Mutation by mutation: a minibinder against RusA

The target was the crossover junction endodeoxyribonuclease RusA.

Target sequence: MQQFSITIPSKLVISSNRQAHVWLRKKLKDHCAEIIPKLAKTIEPVGKATIHVGVTKRTNNRYDPVNLTDTAKPIVDQLVKAGVLDEDDHRHVFGPWLYHKGIDRQLVDAMRFTVVLTDYTPDTPF

Starting binder sequence: SDEEWFEKLAEQIEAKLKTVIAAAKAGKEKRVRIRLSLDGVSMQYEADPDKLEKMFERILKVLRQ

Modelled complex:
């Protein structure tokens, strides 16, 4: 198992219950492109993986973590570009699975995304 | 700088190799969990001690090249 976290300014977080202009999608993509290549030097290439993405917020306001899938996608795209994953299709990525990880009151106008890479096991456990 | 960040992280990884991983191999542990954090960035690794040793040795080479 390998895990890393990335902090994304709340203004760049894309949610499926709001409109996201093409400019916002580009800004998020550029933010990931500035950070992930550096982190990827500390990540053992795996080729394929099961991917969970834990969301940490400042406040306990209600939300649906699955609505943040479009924020997780640029992160996964950068893992492919960095050579950690061979591809981001269904044969290489099981997920990404969004979940509520917790609260961190030290976050300031930002959310933390904790990316967990485990063995590629596309079978459901149930 | 990025070079300074990489060297500080390499120092943490080297310390974990000499302490936590070495102790886990001596104790015959099946799995070891290692957490690293630097400048608001966090990473975590979990595997058997021999696999972590090889992984960390490779990461060190990348960070220090």
């Amino acid at each position: 198992m390998q895990q890393f976290s990335i902090t994304i300014p709340s203004k760049l977080v894309i949610s499926s219950n709001r409109q996201a202009h093409v400019w916002l999608r580009k800004k998020l993509k550029d933010h990931c492109a500035e950070i992930i290549p550096k982190l990827a030097k500390t990540i053992e290439p795996v080729g394929k993986a099961t991917i969970h993405v834990g969301v940490t917020k400042r406040t306990n306001n209600r939300y649906d973590p699955v609505n943040l899938t479009d924020t997780a996608k640029p992160i996964v795209d950068q893992l492919v570009k960095a050579g950690v994953l061979d591809e981001d299709d269904h044969r290489h990525v099981f997920g990404p699975w969004l979940y509520h990880k917790g609260i961190d009151r030290q976050l300031v106008d930002a959310m933390r995304f904790t990316v967990v890479l485990t063995d590629y096991t596309p079978d459901t456990p149930f | 700088s990025d070079e300074e960040w990489f060297e500080k992280l390499a120092e943490q990884i080297e310390a974990k190799l000499k302490t936590v991983i070495a102790a886990a191999k001596a104790g015959k542990e099946k799995r070891v969990r290692i957490r690293l954090s630097l400048d608001g960035v966090s990473m975590q690794y979990e595997a058997d001690p021999d696999k972590l040793e090889k992984m960390f040795e490779r990461i060190l080479k990348v960070l220090r090249q």

All structures and binding outcomes here were computed, not measured.

The first variant carried E46N. On the binder's second strand, E46 made a backbone hydrogen bond with target M1 and rested against it. The mutant was predicted to bind far less avidly than the parent sequence, meaning the best design so far. No reliable pose emerged. Asparagine can make the same backbone bond, so glutamate's length or charge probably mattered.

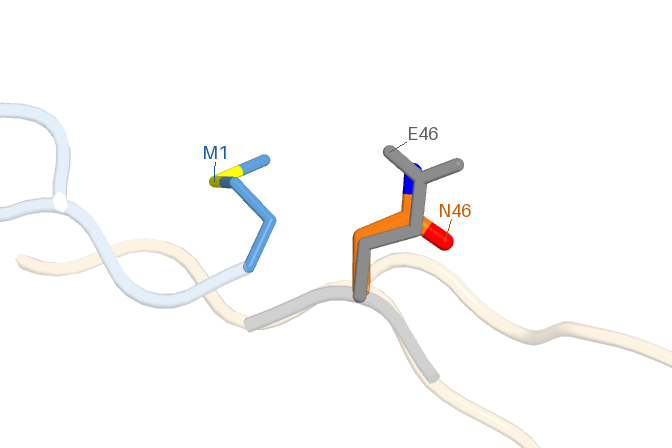
Binder mutation E46N beside target M1, with the old side chain gray, the new one orange and the target blue. Here and below, any dashes link polar atoms that lie close in one sampled model; some don't hold up in repeat predictions, and the text doesn't count them.

W5E replaced a tryptophan in the binder's first helix that lay against target K38. Against the parent sequence, this variant lost heavily on predicted affinity. It could not be placed with confidence. Although glutamate might seem a natural partner for lysine, its charge apparently could not replace a large aromatic ring.

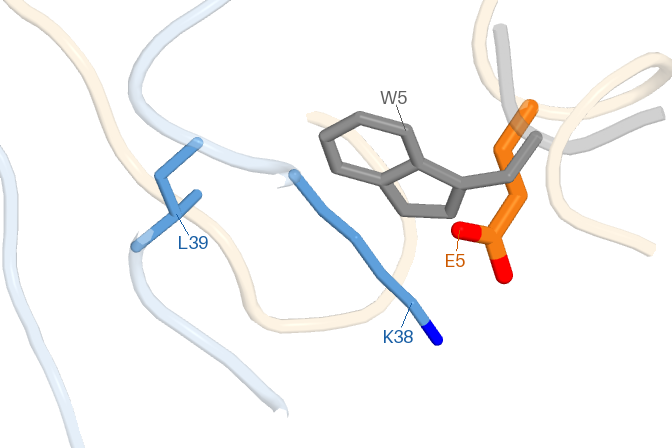
Binder mutation W5E near target K38 and L39.

V62I enlarged a valine in the binder's second helix that touched target K41. Modelled binding deteriorated sharply versus the parent sequence. With no dependable pose, the cause was uncertain, but there may have been too little room for another carbon.

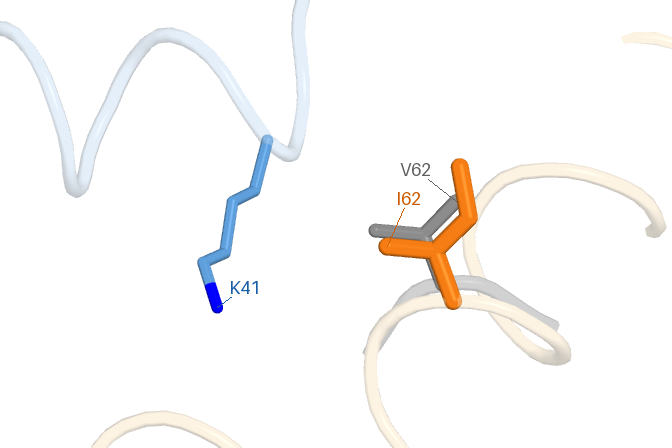
Binder mutation V62I beside target K41.

W5Y put a smaller aromatic ring at the binder position facing target K38. The change was computed to be roughly affinity-neutral, and W5 stayed. Y5 made no lasting target contact. Binder D2 and L9 lost their packing against target K38 and T42, respectively, while binder M43 met target F4 and binder L63 met target T42. These gains may have offset the losses. Taken with W5E, this suggested that a ring mattered more than its particular contact.

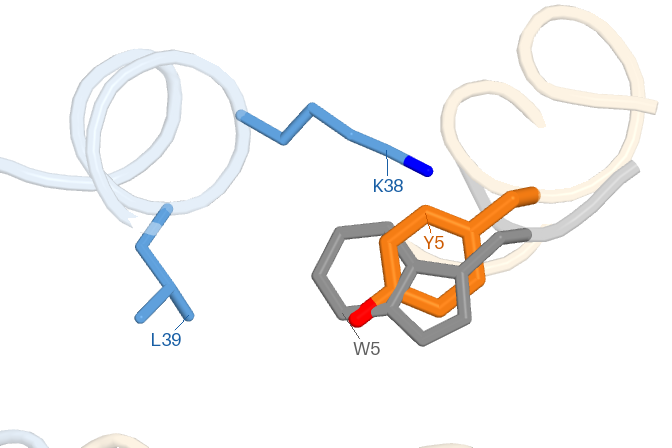
Binder mutation W5Y near target K38 and L39.

Y45L changed a tyrosine on the binder's second strand that leaned on target Q2 and hydrogen-bonded to the backbone of target T42. The complex was expected to be far less stable than with the parent sequence. No convincing arrangement was found. Leucine lacks both the flat ring and the hydroxyl, so it probably could not bridge the target's strand and helix.

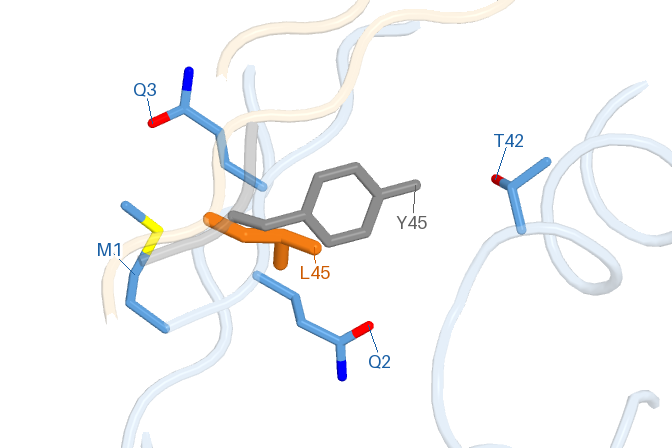
Binder mutation Y45L, overlaid on the parent's pose, with target M1, Q2, Q3 and T42.

Y45I swapped the same bridge between target Q2 and T42 for isoleucine, a residue well suited to strands. The prediction was a large loss in affinity. The pose was again unresolved. Both aliphatic replacements pointed to a need for tyrosine's ring, its hydroxyl or both, without separating the two.

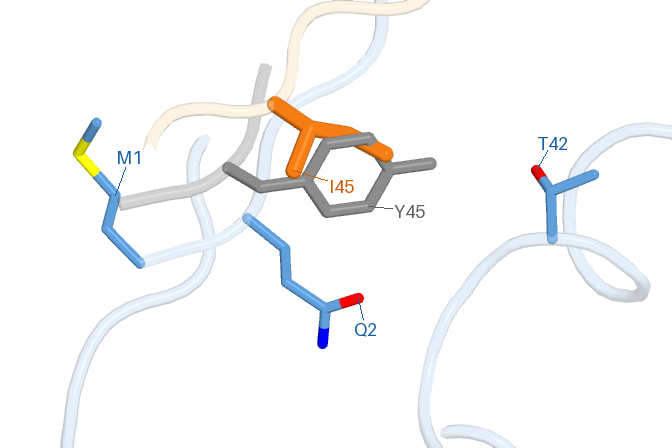
Binder mutation Y45I with target M1, Q2 and T42.

M55S shortened a methionine in the binder's second helix that nestled against target Q2 and the target loop residue E44. The mutant was predicted to bind less avidly than the parent sequence. S55 hydrogen-bonded to target E44, and binder L63 reached target T42, but these contacts apparently did not repay the loss of methionine's packing.

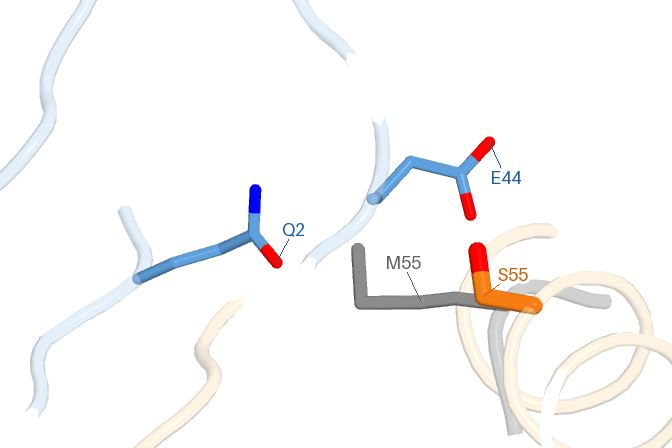
Binder mutation M55S near target Q2 and E44.

V41T exchanged a methyl group for a hydroxyl on the binder's second strand, where V41 touched target L39. Against the parent sequence, the variant won on predicted affinity, and V41T was carried forward. T41 still touched target L39, so the contacts did not explain the gain. Threonine keeps valine's branched shape, and its polarity may have suited a partly exposed site.

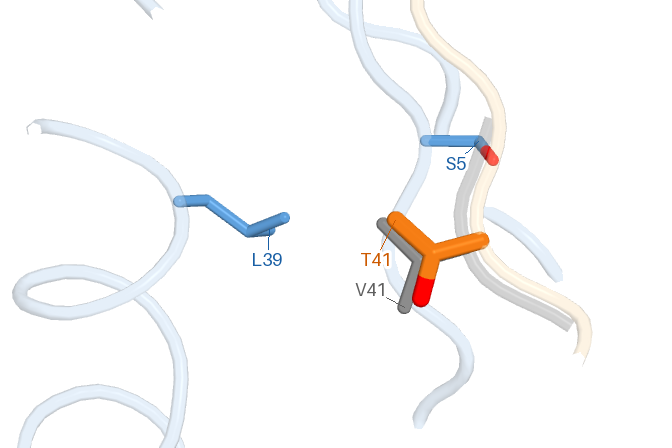
Binder mutation V41T with target S5 and L39.

A26K added a positive charge to the binder's first helix, at an alanine with no persistent target contact. Modelled binding held steady versus the new parent sequence, and the mutation was not kept. The lysine did not engage the target either, probably because it lay too far from the interface.

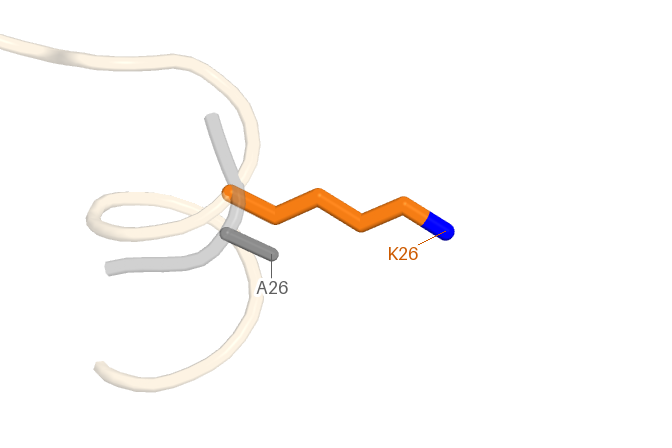
Binder mutation A26K, with no target residue close enough to draw.

M43Y placed a ring on the binder's second strand, where methionine only grazed target Q3, F4, L39 and T42. The change was computed to be strongly affinity-reducing. No trustworthy pose resulted. Light contact need not mean spare room: a flexible methionine may have fitted between the target's strand and helix where a rigid tyrosine could not.

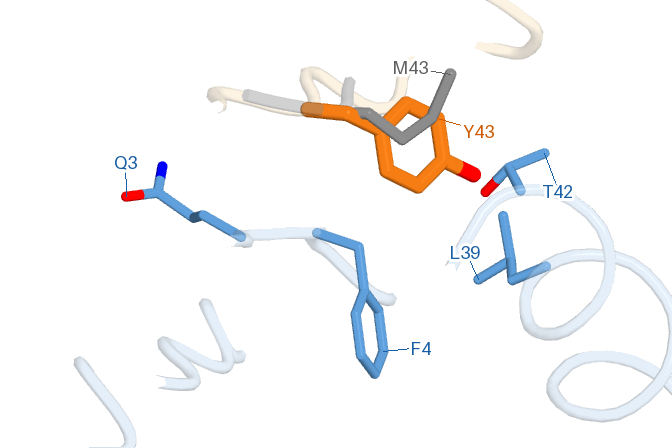
Binder mutation M43Y, overlaid on the parent's pose, with target Q3, F4, L39 and T42.

M55Q replaced the binder methionine touching target Q2 and E44 with a polar side chain of similar length. The complex was expected to be much less stable. Q55 hydrogen-bonded to target Q2 and still touched target E44, while binder S42 and Y45 added hydrogen bonds to target S5 and T42, respectively. However, binder W5 and L9 lost their packing against target T42. As with serine, new hydrogen bonds seemed a poor trade for a nonpolar side chain, and the lost helix packing may explain why glutamine fared worse.

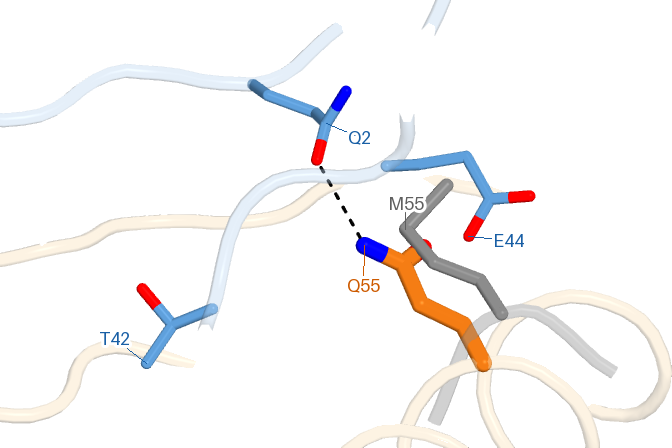
Binder mutation M55Q with target Q2, T42 and E44.

S42T added a methyl group to a serine on the binder's second strand that hydrogen-bonded to target S5 through both backbone and side chain. The prediction was no real difference in affinity, and serine stayed. Threonine preserved both interactions, and its methyl apparently added little.

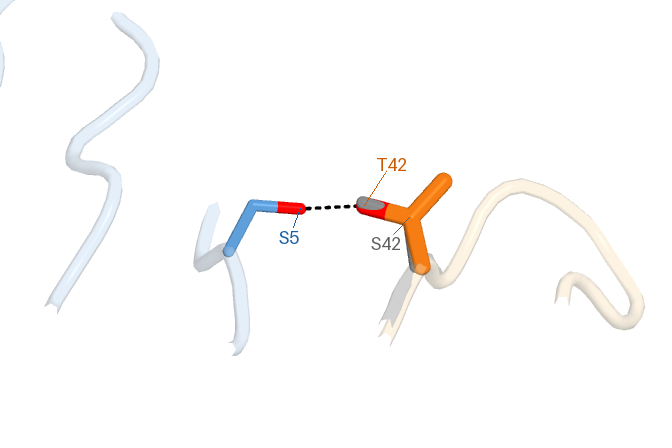
Binder mutation S42T beside target S5.

S42N instead replaced that serine's hydroxyl, the partner of target S5, with an amide. The mutant was predicted to bind about as well as the parent sequence and was not adopted. The backbone pairing survived, the side-chain bond disappeared, and binder M43 gained contact with target T42. Both variants suggested that the backbone did the main work at this position.

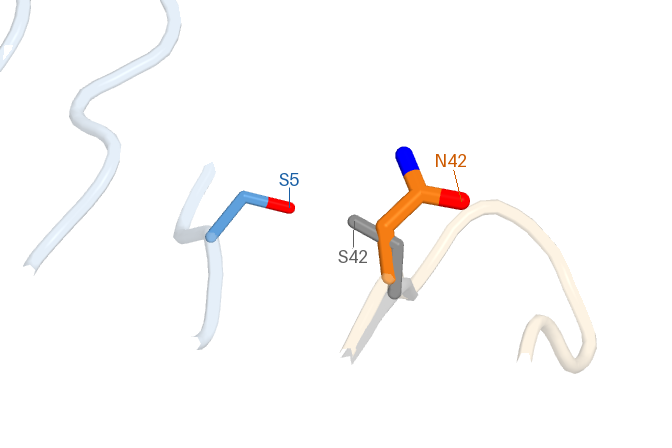
Binder mutation S42N beside target S5.

R58E reversed a charge in the binder's second helix, where arginine formed a salt bridge with target E44. Against the parent sequence, the variant lost by a wide margin on predicted affinity. Its placement on the target was uncertain. The likely reason was that an attraction had become a repulsion between neighboring carboxylates.

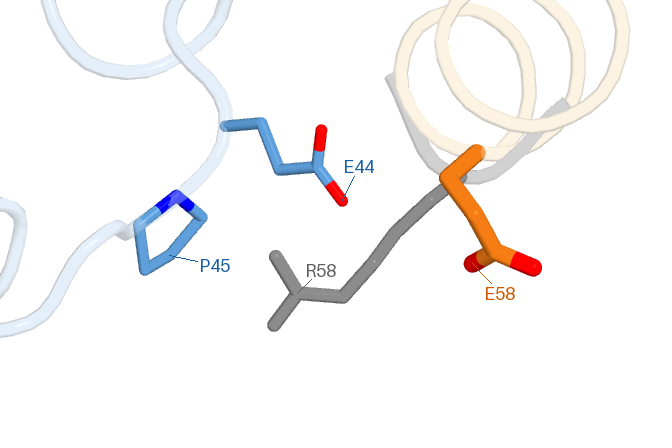
Binder mutation R58E near target E44 and P45.

F56L trimmed a phenylalanine in the binder's second helix that had no sustained contact with the target. Modelled binding improved over the parent sequence, and F56L was kept alongside V41T. L56 also stayed off the target, but binder M43 now pressed against target F4 and T42, while binder Q44 lost contact with target M1. The effect was probably indirect, with the smaller side chain letting the binder's helix and strand settle differently.

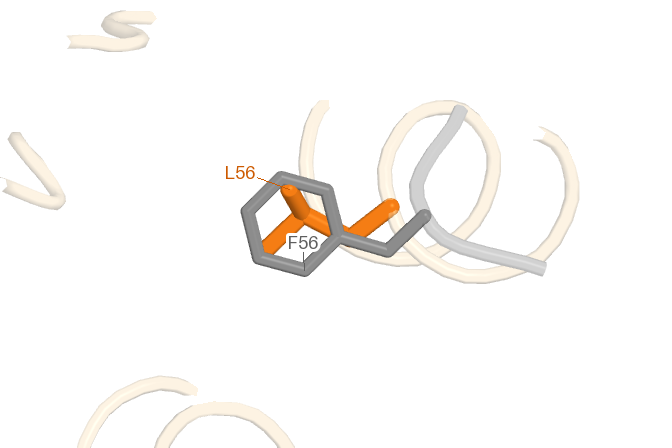
Binder mutation F56L, with no target residue near enough to show.

Q44E introduced a negative charge on the binder's second strand, where glutamine paired with the backbone of target Q3 and lay against that residue. The change was computed to be essentially affinity-neutral, and Q44 remained. Glutamate kept both contacts, suggesting that shape and backbone pairing counted for more than charge here.

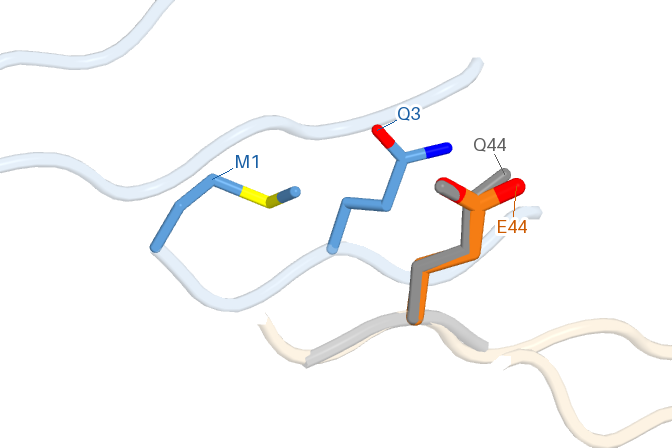
Binder mutation Q44E near target M1 and Q3.

L9I moved the branch point of a side chain in the binder's first helix that sat against target T42. The complex was expected to be more stable than with the parent sequence, and L9I was retained. I9 only brushed target T42, and binder M43 lost its packing against target F4, so the contacts offered no explanation for the gain.

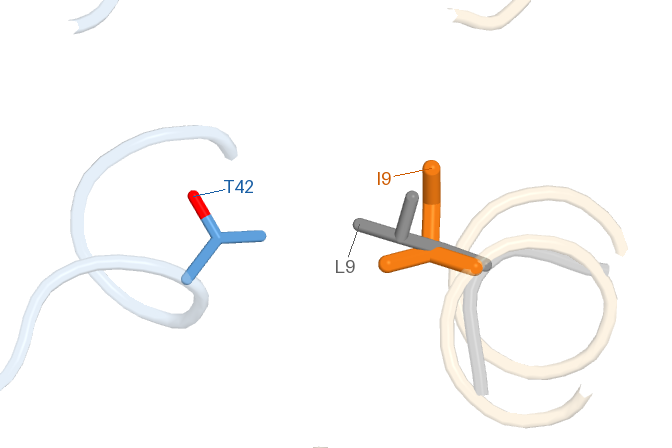
Binder mutation L9I beside target T42.

The best design combined V41T, F56L and L9I. It was predicted to bind far better than the starting sequence, with a confidently modelled interface.

Final binder sequence: SDEEWFEKIAEQIEAKLKTVIAAAKAGKEKRVRIRLSLDGTSMQYEADPDKLEKMLERILKVLRQ

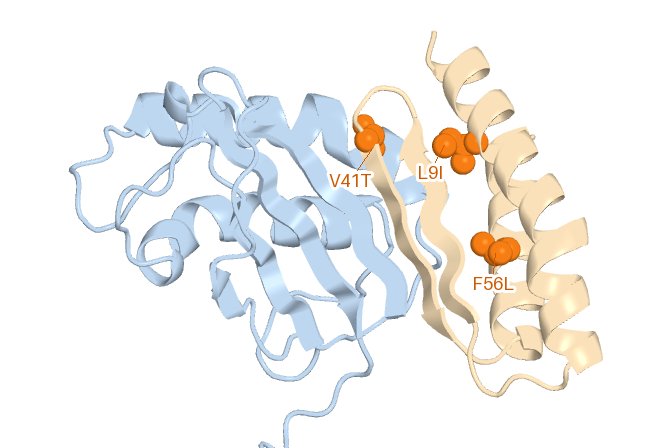
The final complex, with the target pale blue, the binder pale orange and the side chains changed by L9I, V41T and F56L as orange spheres.

Overall, the predictions favored a binder that paired its second strand with the target's N-terminal strand, joining the backbones of binder S42, Q44 and E46 to target S5, Q3 and M1. Binder positions 42 and 44 tolerated similar polar residues, whereas position 46 preferred glutamate to asparagine. The same binder strand did best with threonine at 41 against target L39, a flexible methionine at 43, and tyrosine at 45 spanning target Q2 and T42.

On the binder's helices, the predictions favored an aromatic residue at 5, methionine at 55, a positive arginine at 58 opposite target E44, and a compact valine at 62 beside target K41. Isoleucine at 9 and leucine at 56 helped despite little or no direct contact. Binder D2, F6, I59 and L63 also lined the target helix, with D2 forming a salt bridge to target K38, but were never varied. The changes to avoid in the binder were added bulk at 43 or 62, aliphatic residues at 45, polar residues at 55, and negative charge at 5 or 58.